# An antibody Fv against the KIF1B PH domain, mutation by mutation

Our target is the PH domain of rat kinesin-like protein KIF1B: VVSKKGYLHFKEPLSSNWAKHFVVVRRPYVFIYNSDKDPVERGIINLSTAQVEYSEDQQAMLKTPNTFAVCTKHRGVLLQALNDKDMNDWLYAFNPLLA

Our starting binder is this antibody Fv: VH: QVQLVQSGAEVKKPGSSVKVSCKASGYTFTYILFNWVRQAPGQGLEYLGIIQALFGYENYNEKFKGRVTITADKSTSTAYMELSSLRSEDTAVYYCARQVPLGFPNPTNDFVWGQGTMVTVSS VL: DVVMTQSPLSLPVTLGQPASISCRSSQSLVDVKGNNLLYWFQQRPGQSPRRLIYQASTRDSGVPDRFSGSGSGTDFTLKISRVEAEDVGVYYCMQDFKNPRTFGQGTKLEIK

Predicted complex (target, then binder):
């Protein structure tokens, strides 16, 4: 069952750039596609082994609103919702305890 | 203020290797980017590569691929750059530069350079 | 790799007069958010570089307001409204759009 789907911006780890990917949250997994027309996922996050991090104080300081981090033991990614309206829905989809 | 302190100057023979260290003081979080850049005497800046300290993501300028290795020790906030098979053309000042990625705390010190390490390659 | 081309490479300027340095990239540096991922650095004689401008037009903390950056896409300009003696040095643009990061050749600013 799909909890939420749509586009998110992904911070590239070694530059100031961002990439846009289509994301499907189907608990406990997050499937990452290049676009909504791509039949093959290009990445998967297992939310049962990931920590979702969000801080209103950090958001205000960073001047990048609607952002949250997803961290595993071996990697981390900074994600951004495309608009304010969807931000709480994305947080809830990734970790219901944050919403 | 964040400071980067690099290891001291080195004189090396052709064919040998050099390893330069770069320590960032005063940090507890580990997603710092360490950039490595060199400058031959009288020349411009030349990019070598980068490492992200927390997760070890790395990328190298293809010109130096196979000769350069960049590593990090997150427990000491120290990055290392090793250049092998040295030639006289590798004589340069080697800089590290610390960058905090956009979207993380510390917006005032986004790109800080070390003092540089002179590496001289001569017979 | 993204090629960064600066002009002029040598810039003699009369004290108190304006200076302008051009930087052109071989591809657009605009990210999906509309930001131009370009830095300007200043290297004074005998010193390490320091950042002046990020995102093409935003001055770093402590950088005098006589420095300004402008441009978008592939064409960028650094301007100094009134050159002072302390501005002598070499100026570099750098793209932060993709790896490897790349620099322009540098523009040597000197007082004539």
């Amino acid at each position: 069952v799909v909890s939420k789907k749509g586009y998110l911006h992904f911070k590239e780890p070694l530059s100031s750039n961002w990439a846009k990917h289509f994301v499907v949250v189907r608990r406990p997994y997050v499937f990452i596609y290049n676009s909504d027309k791509d039949p093959v996922e290009r990445g998967i996050i297992n939310l049962s082994t990931a920590q979702v991090e969000y801080s209103e104080d950090q958001q205000a300081m960073l001047k990048t609103p609607n952002t949250f981090a997803v961290c595993t033991k071996h990697r981390g990614v900074l994600l951004q919702a495309l608009n304010d309206k969807d931000m709480n829905d994305w947080l809830y989809a990734f970790n219901p305890l944050l919403a | 203020q964040v400071q980067l302190v690099q290891s001291g100057a080195e004189v090396k023979k052709p064919g040998s290797s050099v390893k330069v260290s770069c320590k960032a003081s005063g940090y507890t979080f580990t997603y710092i980017l360490f950039n490595w850049v060199r400058q031959a005497p009288g020349q411009g800046l030349e990019y070598l590569g980068i490492i992200q300290a927390l997760f070890g993501y790395e990328n190298y300028n293809e010109k130096f691929k196979g000769r350069v290795t960049i590593t990090a020790d997150k427990s000491t906030s120290t990055a290392y750059m090793e250049l092998s098979s040295l030639r006289s053309e590798d004589t340069a000042v080697y800089y590290c530069a610390r960058q905090v990625p956009l979207g993380f705390p510390n917006p005032t010190n986004d790109f800080v350079w070390g003092q540089g390490t002179m590496v001289t390659v001569s017979s | 790799d993204v090629v960064m081309t600066q002009s002029p490479l040598s810039l003699p300027v009369t004290l108190g007069q304006p200076a302008s340095i051009s930087c052109r990239s071989s591809q657009s540096l605009v990210d999906v958010k509309g930001n131009n991922l370009l830095y300007w650095f200043q290297q004074r004689p005998g010193q390490s570089p320091r950042r002046l401008i990020y995102q093409a037009s935003t001055r770093d903390s402590g950088v005098p307001d006589r420095f300004s950056g402008s441009g978008s896409g592939t064409d960028f300009t650094l301007k100094i409204s009134r050159v002072e003696a302390e501005d002598v040095g070499v100026y570099y643009c750098m793209q932060d759009f993709k790896n490897p990061r790349t620099f322009g050749q540098g523009t040597k600013l000197e007082i004539k």

Let's begin with the site. A target loop runs through Pro13, Leu14, Ser15, Ser16 and Asn17. Nearby strands carry His9, Trp18, Gly76, Leu78 and Gln80, and a helix supplies Gln58, Met61 and Leu62.

I'll call binder residues heavy or light, so any residue without that label belongs to the target. Numbering is sequential along each chain and follows no antibody scheme. Every structure and outcome here comes from comparing computer predictions, and nothing is measured. Each design is built on the best so far, which we call the baseline.

## Heavy Q52I

We start with heavy Q52I, in CDR-H2, and predicted affinity declines steeply from the baseline. Heavy Gln52 only brushes Pro13 and Leu14, yet with isoleucine the complex cannot be modelled reliably. Such faint contacts don't explain the loss, though a branched, nonpolar side chain may fit poorly here. We keep glutamine.

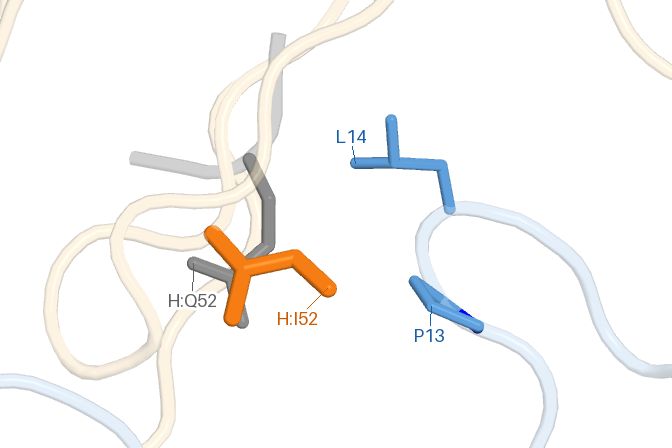
Heavy Q52I beside target Pro13 and Leu14, with the old side chain gray, the new one orange and target residues blue. In every panel, a dashed line is a polar contact in that particular model; a bond that most other predictions lack is treated as absent in the text.

## Heavy P105W

The outcome of heavy P105W is a predicted loss of binding. Heavy Pro105, in CDR-H3, rests against Leu62 on the target helix, while the tryptophan design has no dependable placement. Proline is compact and restricts the backbone, so the mutation may both crowd the site and loosen the loop. Proline stays.

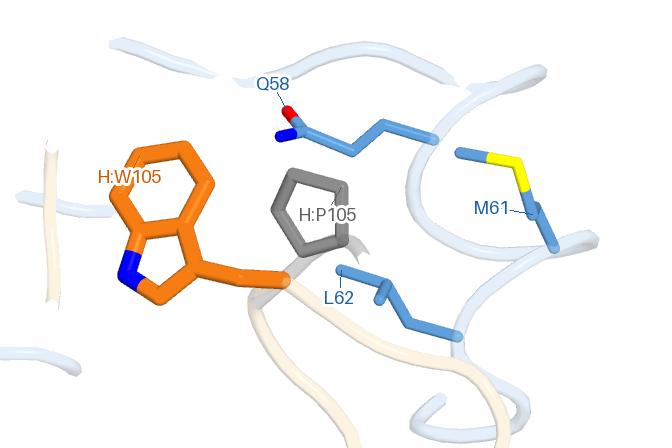
Heavy P105W with target Gln58, Met61 and Leu62.

## Heavy F55E and light F97H

Together, heavy F55E and light F97H make the design inferior to the baseline in predicted binding. Heavy Phe55, in CDR-H2, lies across His74, Arg75 and Gly76. Light Phe97, in CDR-L3, touches Asn17 and hydrogen-bonds to it through its own backbone. The new arrangement is uncertain. Trading two nonpolar rings for polar groups plausibly costs packing, but we can't apportion the blame, and we keep neither mutation.

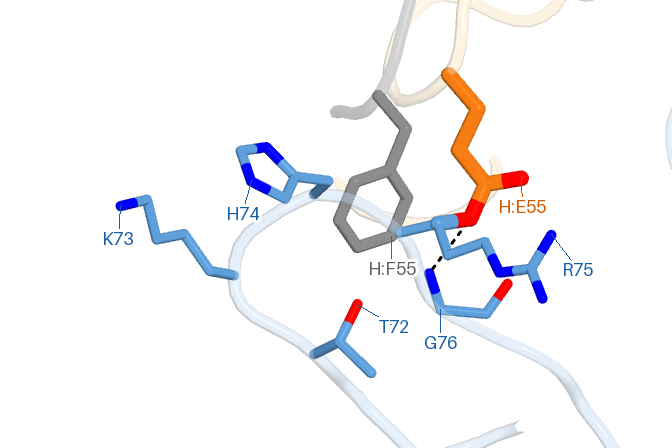
Heavy F55E with the target stretch from Thr72 to Gly76.

## Heavy F104L and light N99I

Given heavy F104L and light N99I, predicted binding rises. In CDR-H3, heavy Phe104 sits against Leu78, whereas leucine just grazes Met61 and Leu62. In CDR-L3, light Asn99 hydrogen-bonds to the backbone of Leu14, whereas isoleucine packs against that residue, a natural nonpolar pairing.

The neighbours respond too: heavy Leu102 gains packing and a backbone hydrogen bond with Ser16, and heavy Pro105 reaches Met61. This comparison can't separate the mutations, and both enter the baseline.

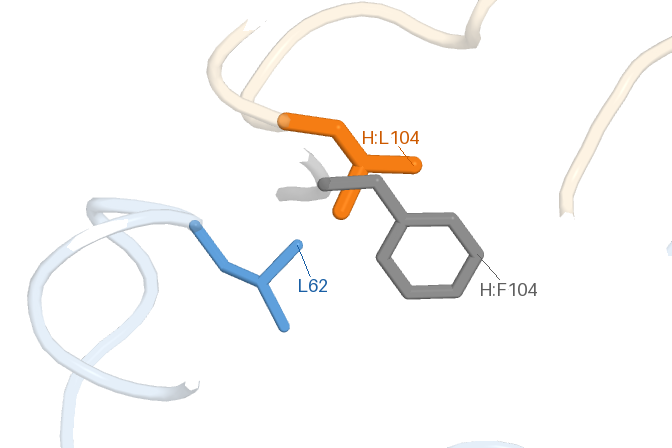
Heavy F104L near target Leu62, with the old binder laid onto the new pose.

## Heavy G103A and light D31I

The design with heavy G103A and light D31I is expected to bind far less tightly than the baseline. Heavy Gly103, in CDR-H3, skims Leu62 and Thr64, and light Asp31, in CDR-L1, skims Ser16 and Asn17. After the mutations, no trustworthy complex emerges. Perhaps the loops need glycine's flexibility or aspartate's polarity, but the contacts don't tell us. We discard the pair.

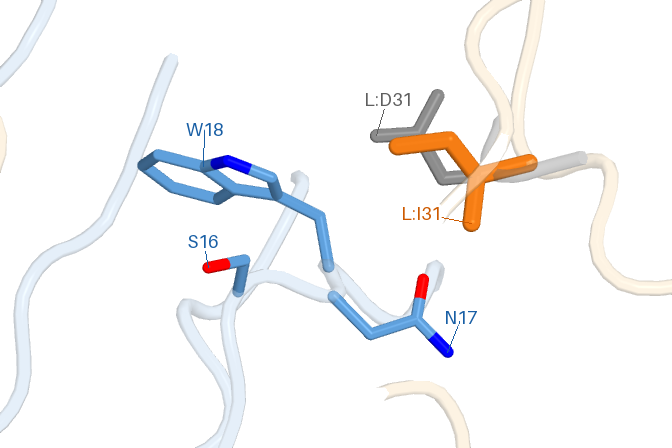
Light D31I with target Ser16, Asn17 and Trp18, the variant overlaid on the earlier pose.

## Heavy L104F

With heavy L104F, computed affinity declines from the baseline. The restored phenylalanine packs against Lys11 and Leu78, where leucine only brushes Met61 and Leu62. Notice that fuller contact doesn't guarantee a better result. This isolates heavy position 104, and we keep leucine, whose smaller size may let CDR-H3 settle more comfortably.

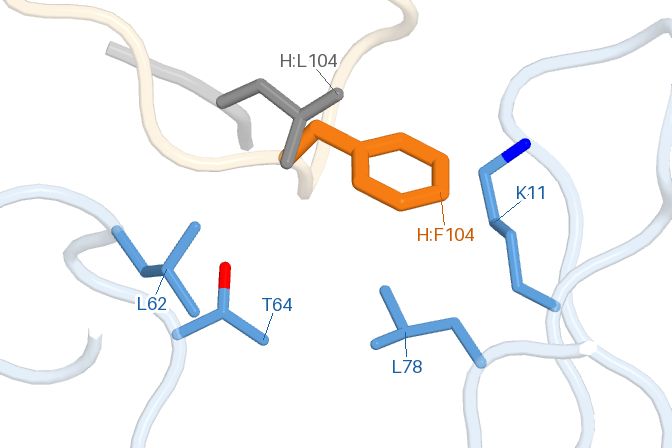
Heavy L104F among target Lys11, Leu62, Thr64 and Leu78.

## Light K33W

The outcome of light K33W is a large loss of predicted binding. Light Lys33, in CDR-L1, lies against Trp18 and hydrogen-bonds to Gln80. With tryptophan, the binder can't be placed with confidence. A rigid double ring is probably too bulky here and badly shaped to keep that bond, so we set it aside.

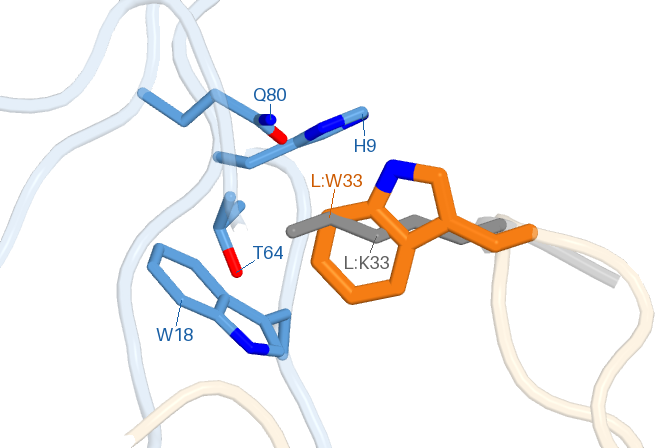
Light K33W with target His9, Trp18, Thr64 and Gln80.

## Heavy Y31N

In modelled binding, heavy Y31N leaves the design far inferior to the baseline. Heavy Tyr31, in CDR-H1, makes glancing contact with Lys11, Glu12 and Pro13. Asparagine finds no lasting partner on the target, and light Phe97 loses a backbone hydrogen bond to Ser15. That change on the other chain suggests the ring helps seat the whole Fv. Tyrosine stays.

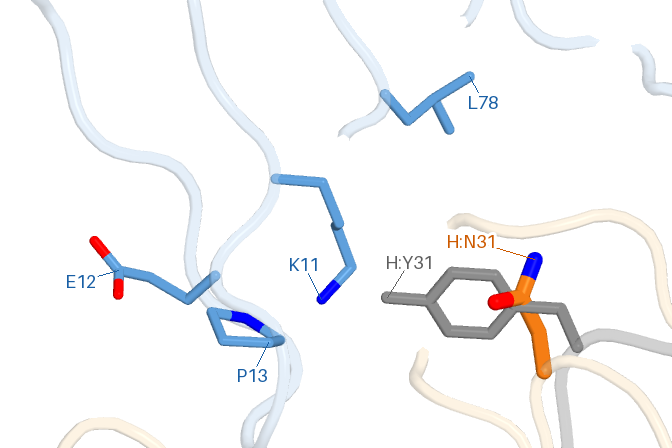
Heavy Y31N with target Lys11, Glu12, Pro13 and Leu78.

## Heavy Y57F and light F97I

Given heavy Y57F and light F97I, predicted binding drops. In CDR-H2, heavy Phe57 still covers Pro13, Leu14 and Arg75, but lacks tyrosine's hydrogen bond to the Gly76 backbone. Light Ile97 still touches Asn17, but its backbone bonds to Ser15 and Asn17 are gone.

Elsewhere, heavy Tyr31 picks up Leu78 and heavy Pro101 picks up Lys11, while heavy Pro105 leaves Met61. The lost bonds may outweigh the new packing, and neither mutation goes forward.

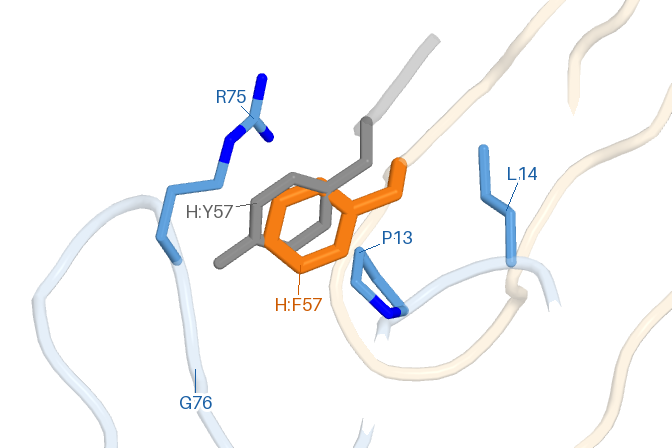
Heavy Y57F with target Pro13, Leu14, Arg75 and Gly76.

## Light K33Q

The light K33Q design is expected to bind less tightly than the baseline. Glutamine keeps the hydrogen bond to Gln80 but leans on Thr64 instead of Trp18. Heavy Gly103 gains a backbone bond to Thr64, and heavy Leu104 meets Leu78. These contacts don't readily explain the decline. The baseline is unchanged.

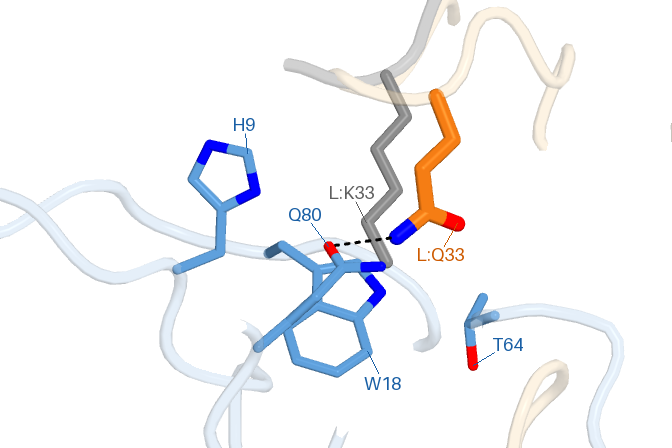
Light K33Q with target His9, Trp18, Thr64 and Gln80.

## Light D96Y

For light D96Y, predicted affinity falls far below the baseline. Light Asp96, in CDR-L3, nestles against Ser16 and hydrogen-bonds to both its side chain and its backbone. The tyrosine design yields no reliable structure. A small carboxylate suits serine's hydroxyl and amide, and a large ring probably can't reproduce that fit. We keep aspartate.

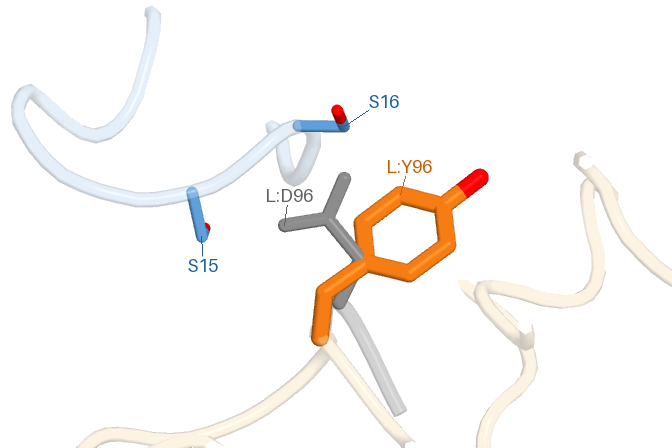
Light D96Y with target Ser15 and Ser16, the variant overlaid on the earlier pose.

## Heavy L33Y and heavy P101Q

The outcome of heavy L33Y with heavy P101Q is a computed loss of binding. In CDR-H1, heavy Leu33 touches Leu14. Tyrosine keeps that contact, adds Pro13, and hydrogen-bonds to Lys11 and the Pro13 backbone. In CDR-H3, heavy Pro101 grazes Lys11, Ser15 and Ser16, whereas glutamine lies against Leu78.

Meanwhile, heavy Leu102 gives up Ser16 for Leu62 and Leu78. Reshaping the loop may carry a cost, but the contacts leave the cause open. We drop both mutations.

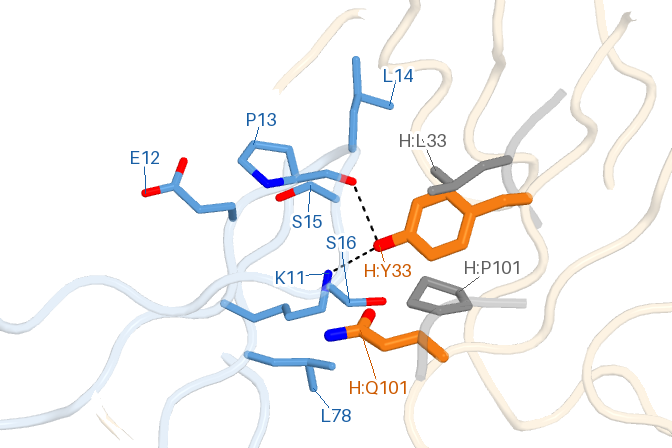
Heavy L33Y and heavy P101Q with target Lys11 through Ser16 and Leu78.

## Light K33N

In predicted binding, light K33N makes the design superior to the baseline. Asparagine keeps the Gln80 hydrogen bond and trades Trp18 for Thr64, and the binder shifts. Heavy Tyr31 now meets Gly76, heavy Leu102 leaves Ser16 for Leu62, and heavy Leu104 reaches Leu78. Heavy Tyr57 loses its bond to Gly76.

Remember that glutamine has the same two partners and fares worse. The difference may be length, with the shorter amide reaching Gln80 from a better overall position. This becomes the baseline.

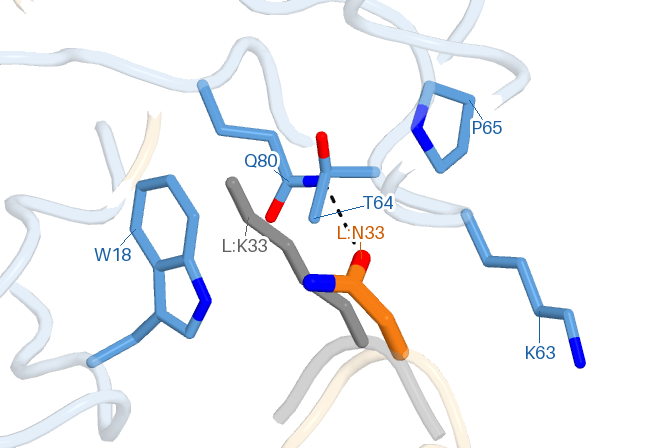
Light K33N with target Trp18, Thr64 and Gln80, the old binder laid onto the new pose.

## Heavy L102F

Given heavy L102F, modelled binding rises. Heavy Leu102 touches Leu62, while phenylalanine spans both Leu62 and Leu78, and heavy Leu104 lets go of the latter. The broad ring seems well suited to this nonpolar patch between helix and strand. We carry it forward.

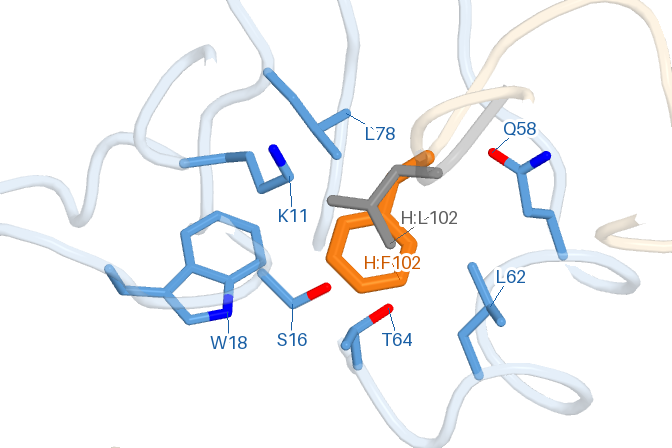
Heavy L102F among target residues including Trp18, Leu62 and Leu78.

## Heavy E58S

The heavy E58S design is expected to bind much less tightly than the baseline. Heavy Glu58, in CDR-H2, scarcely reaches Leu14, yet serine leaves the binder's placement unresolved. Direct contact doesn't account for this, though charge or support of the loop might. Glutamate stays.

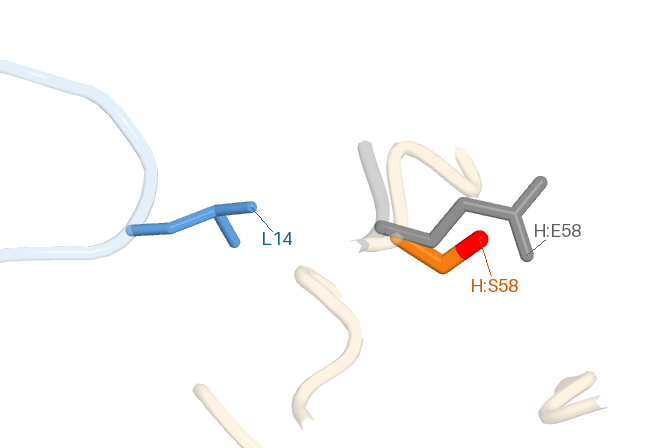
Heavy E58S near target Leu14, the variant overlaid on the earlier pose.

## Heavy F102L and light I99N

With heavy F102L and light I99N, predicted affinity declines sharply from the baseline. Heavy Leu102 retains Leu62 and Leu78, and light Asn99 still touches Leu14, even adding a bond to its backbone, so the contacts say little. We have seen leucine versus phenylalanine alone make a more moderate difference, which suggests that light Ile99 contributes too. We keep neither reversion.

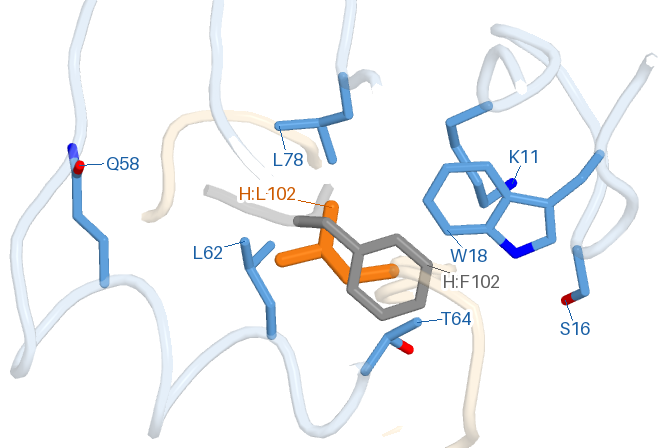
Heavy F102L among target residues including Trp18, Leu62 and Leu78.

## Light D96S

The outcome of light D96S is a large predicted loss of binding. Light Asp96 sits against Ser15 and Ser16, hydrogen-bonded to the latter, and the serine design gives no dependable complex. Since a small polar replacement suffers as a bulky one does, the carboxylate's reach and charge probably matter. Aspartate remains.

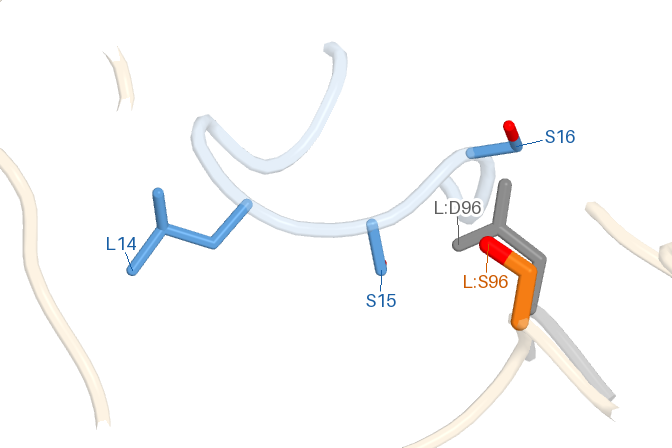
Light D96S with target Leu14, Ser15 and Ser16, the variant overlaid on the earlier pose.

## Heavy Y57I and light D31L

In computed binding, heavy Y57I with light D31L makes the design far inferior to the baseline. Beforehand, heavy Tyr57 covers Pro13 and Leu14, and light Asp31 touches Trp18. Afterwards the binder docks differently: heavy Ile57 lands on target Tyr33, Asp38 and Pro39, and light Leu31 has no consistent partner. Either mutation could undermine the original grip, and we take neither.

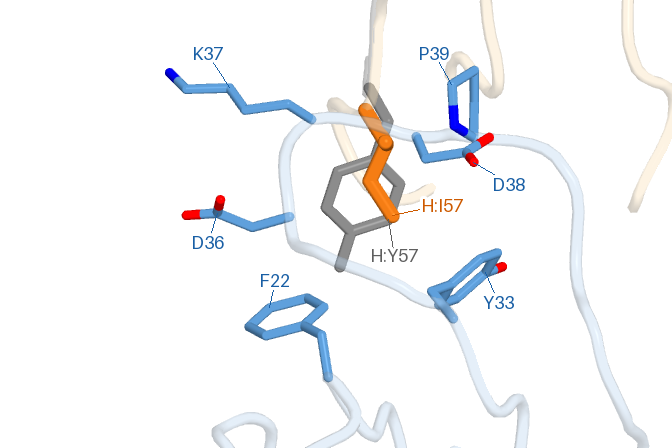
Heavy Y57I with target Tyr33, Asp38 and Pro39, the old binder laid onto the new pose.

## What this target wants from a binder

The best design overall carries heavy L102F, heavy F104L, light K33N and light N99I: VH: QVQLVQSGAEVKKPGSSVKVSCKASGYTFTYILFNWVRQAPGQGLEYLGIIQALFGYENYNEKFKGRVTITADKSTSTAYMELSSLRSEDTAVYYCARQVPFGLPNPTNDFVWGQGTMVTVSS VL: DVVMTQSPLSLPVTLGQPASISCRSSQSLVDVNGNNLLYWFQQRPGQSPRRLIYQASTRDSGVPDRFSGSGSGTDFTLKISRVEAEDVGVYYCMQDFKIPRTFGQGTKLEIK

Its predicted binding is far better than the start's, and its interface is modelled with moderate confidence.

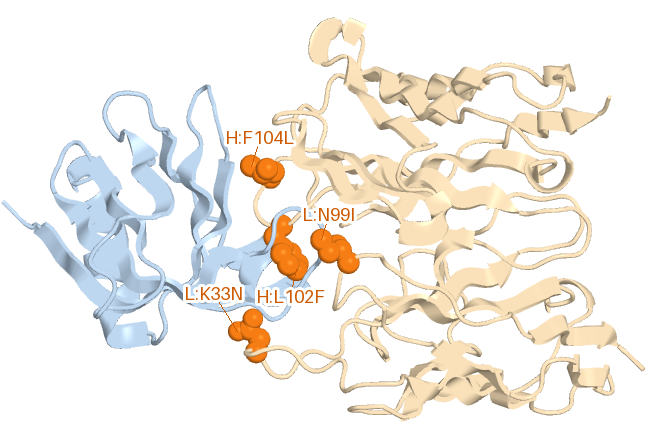
The whole final complex, with the target pale blue, the binder pale orange and side chains that differ from the start as orange spheres.

So what do the predictions favor? First, they favor a close hold on the target loop. Light Asp96 supplies a carboxylate for Ser16, and light Phe97 meets Asn17. Heavy Ile50, heavy Tyr57 and light Ile99 give Leu14 nonpolar company, while heavy Phe55 covers His74 through Gly76.

Second, they favor an aromatic ring at heavy 102, across Leu62 and Leu78, with the smaller leucine at heavy 104. Third, they favor a short amide at light 33 for Gln80, where asparagine ranks above lysine, and glutamine and tryptophan below it.

Finally, the predictions argue against tryptophan at heavy 105, against replacing light Asp96, and against the paired mutations that make light Asp31 nonpolar. They also favor keeping heavy Tyr31, heavy Gln52 and heavy Glu58, so don't assume that a residue with little target contact is free to change.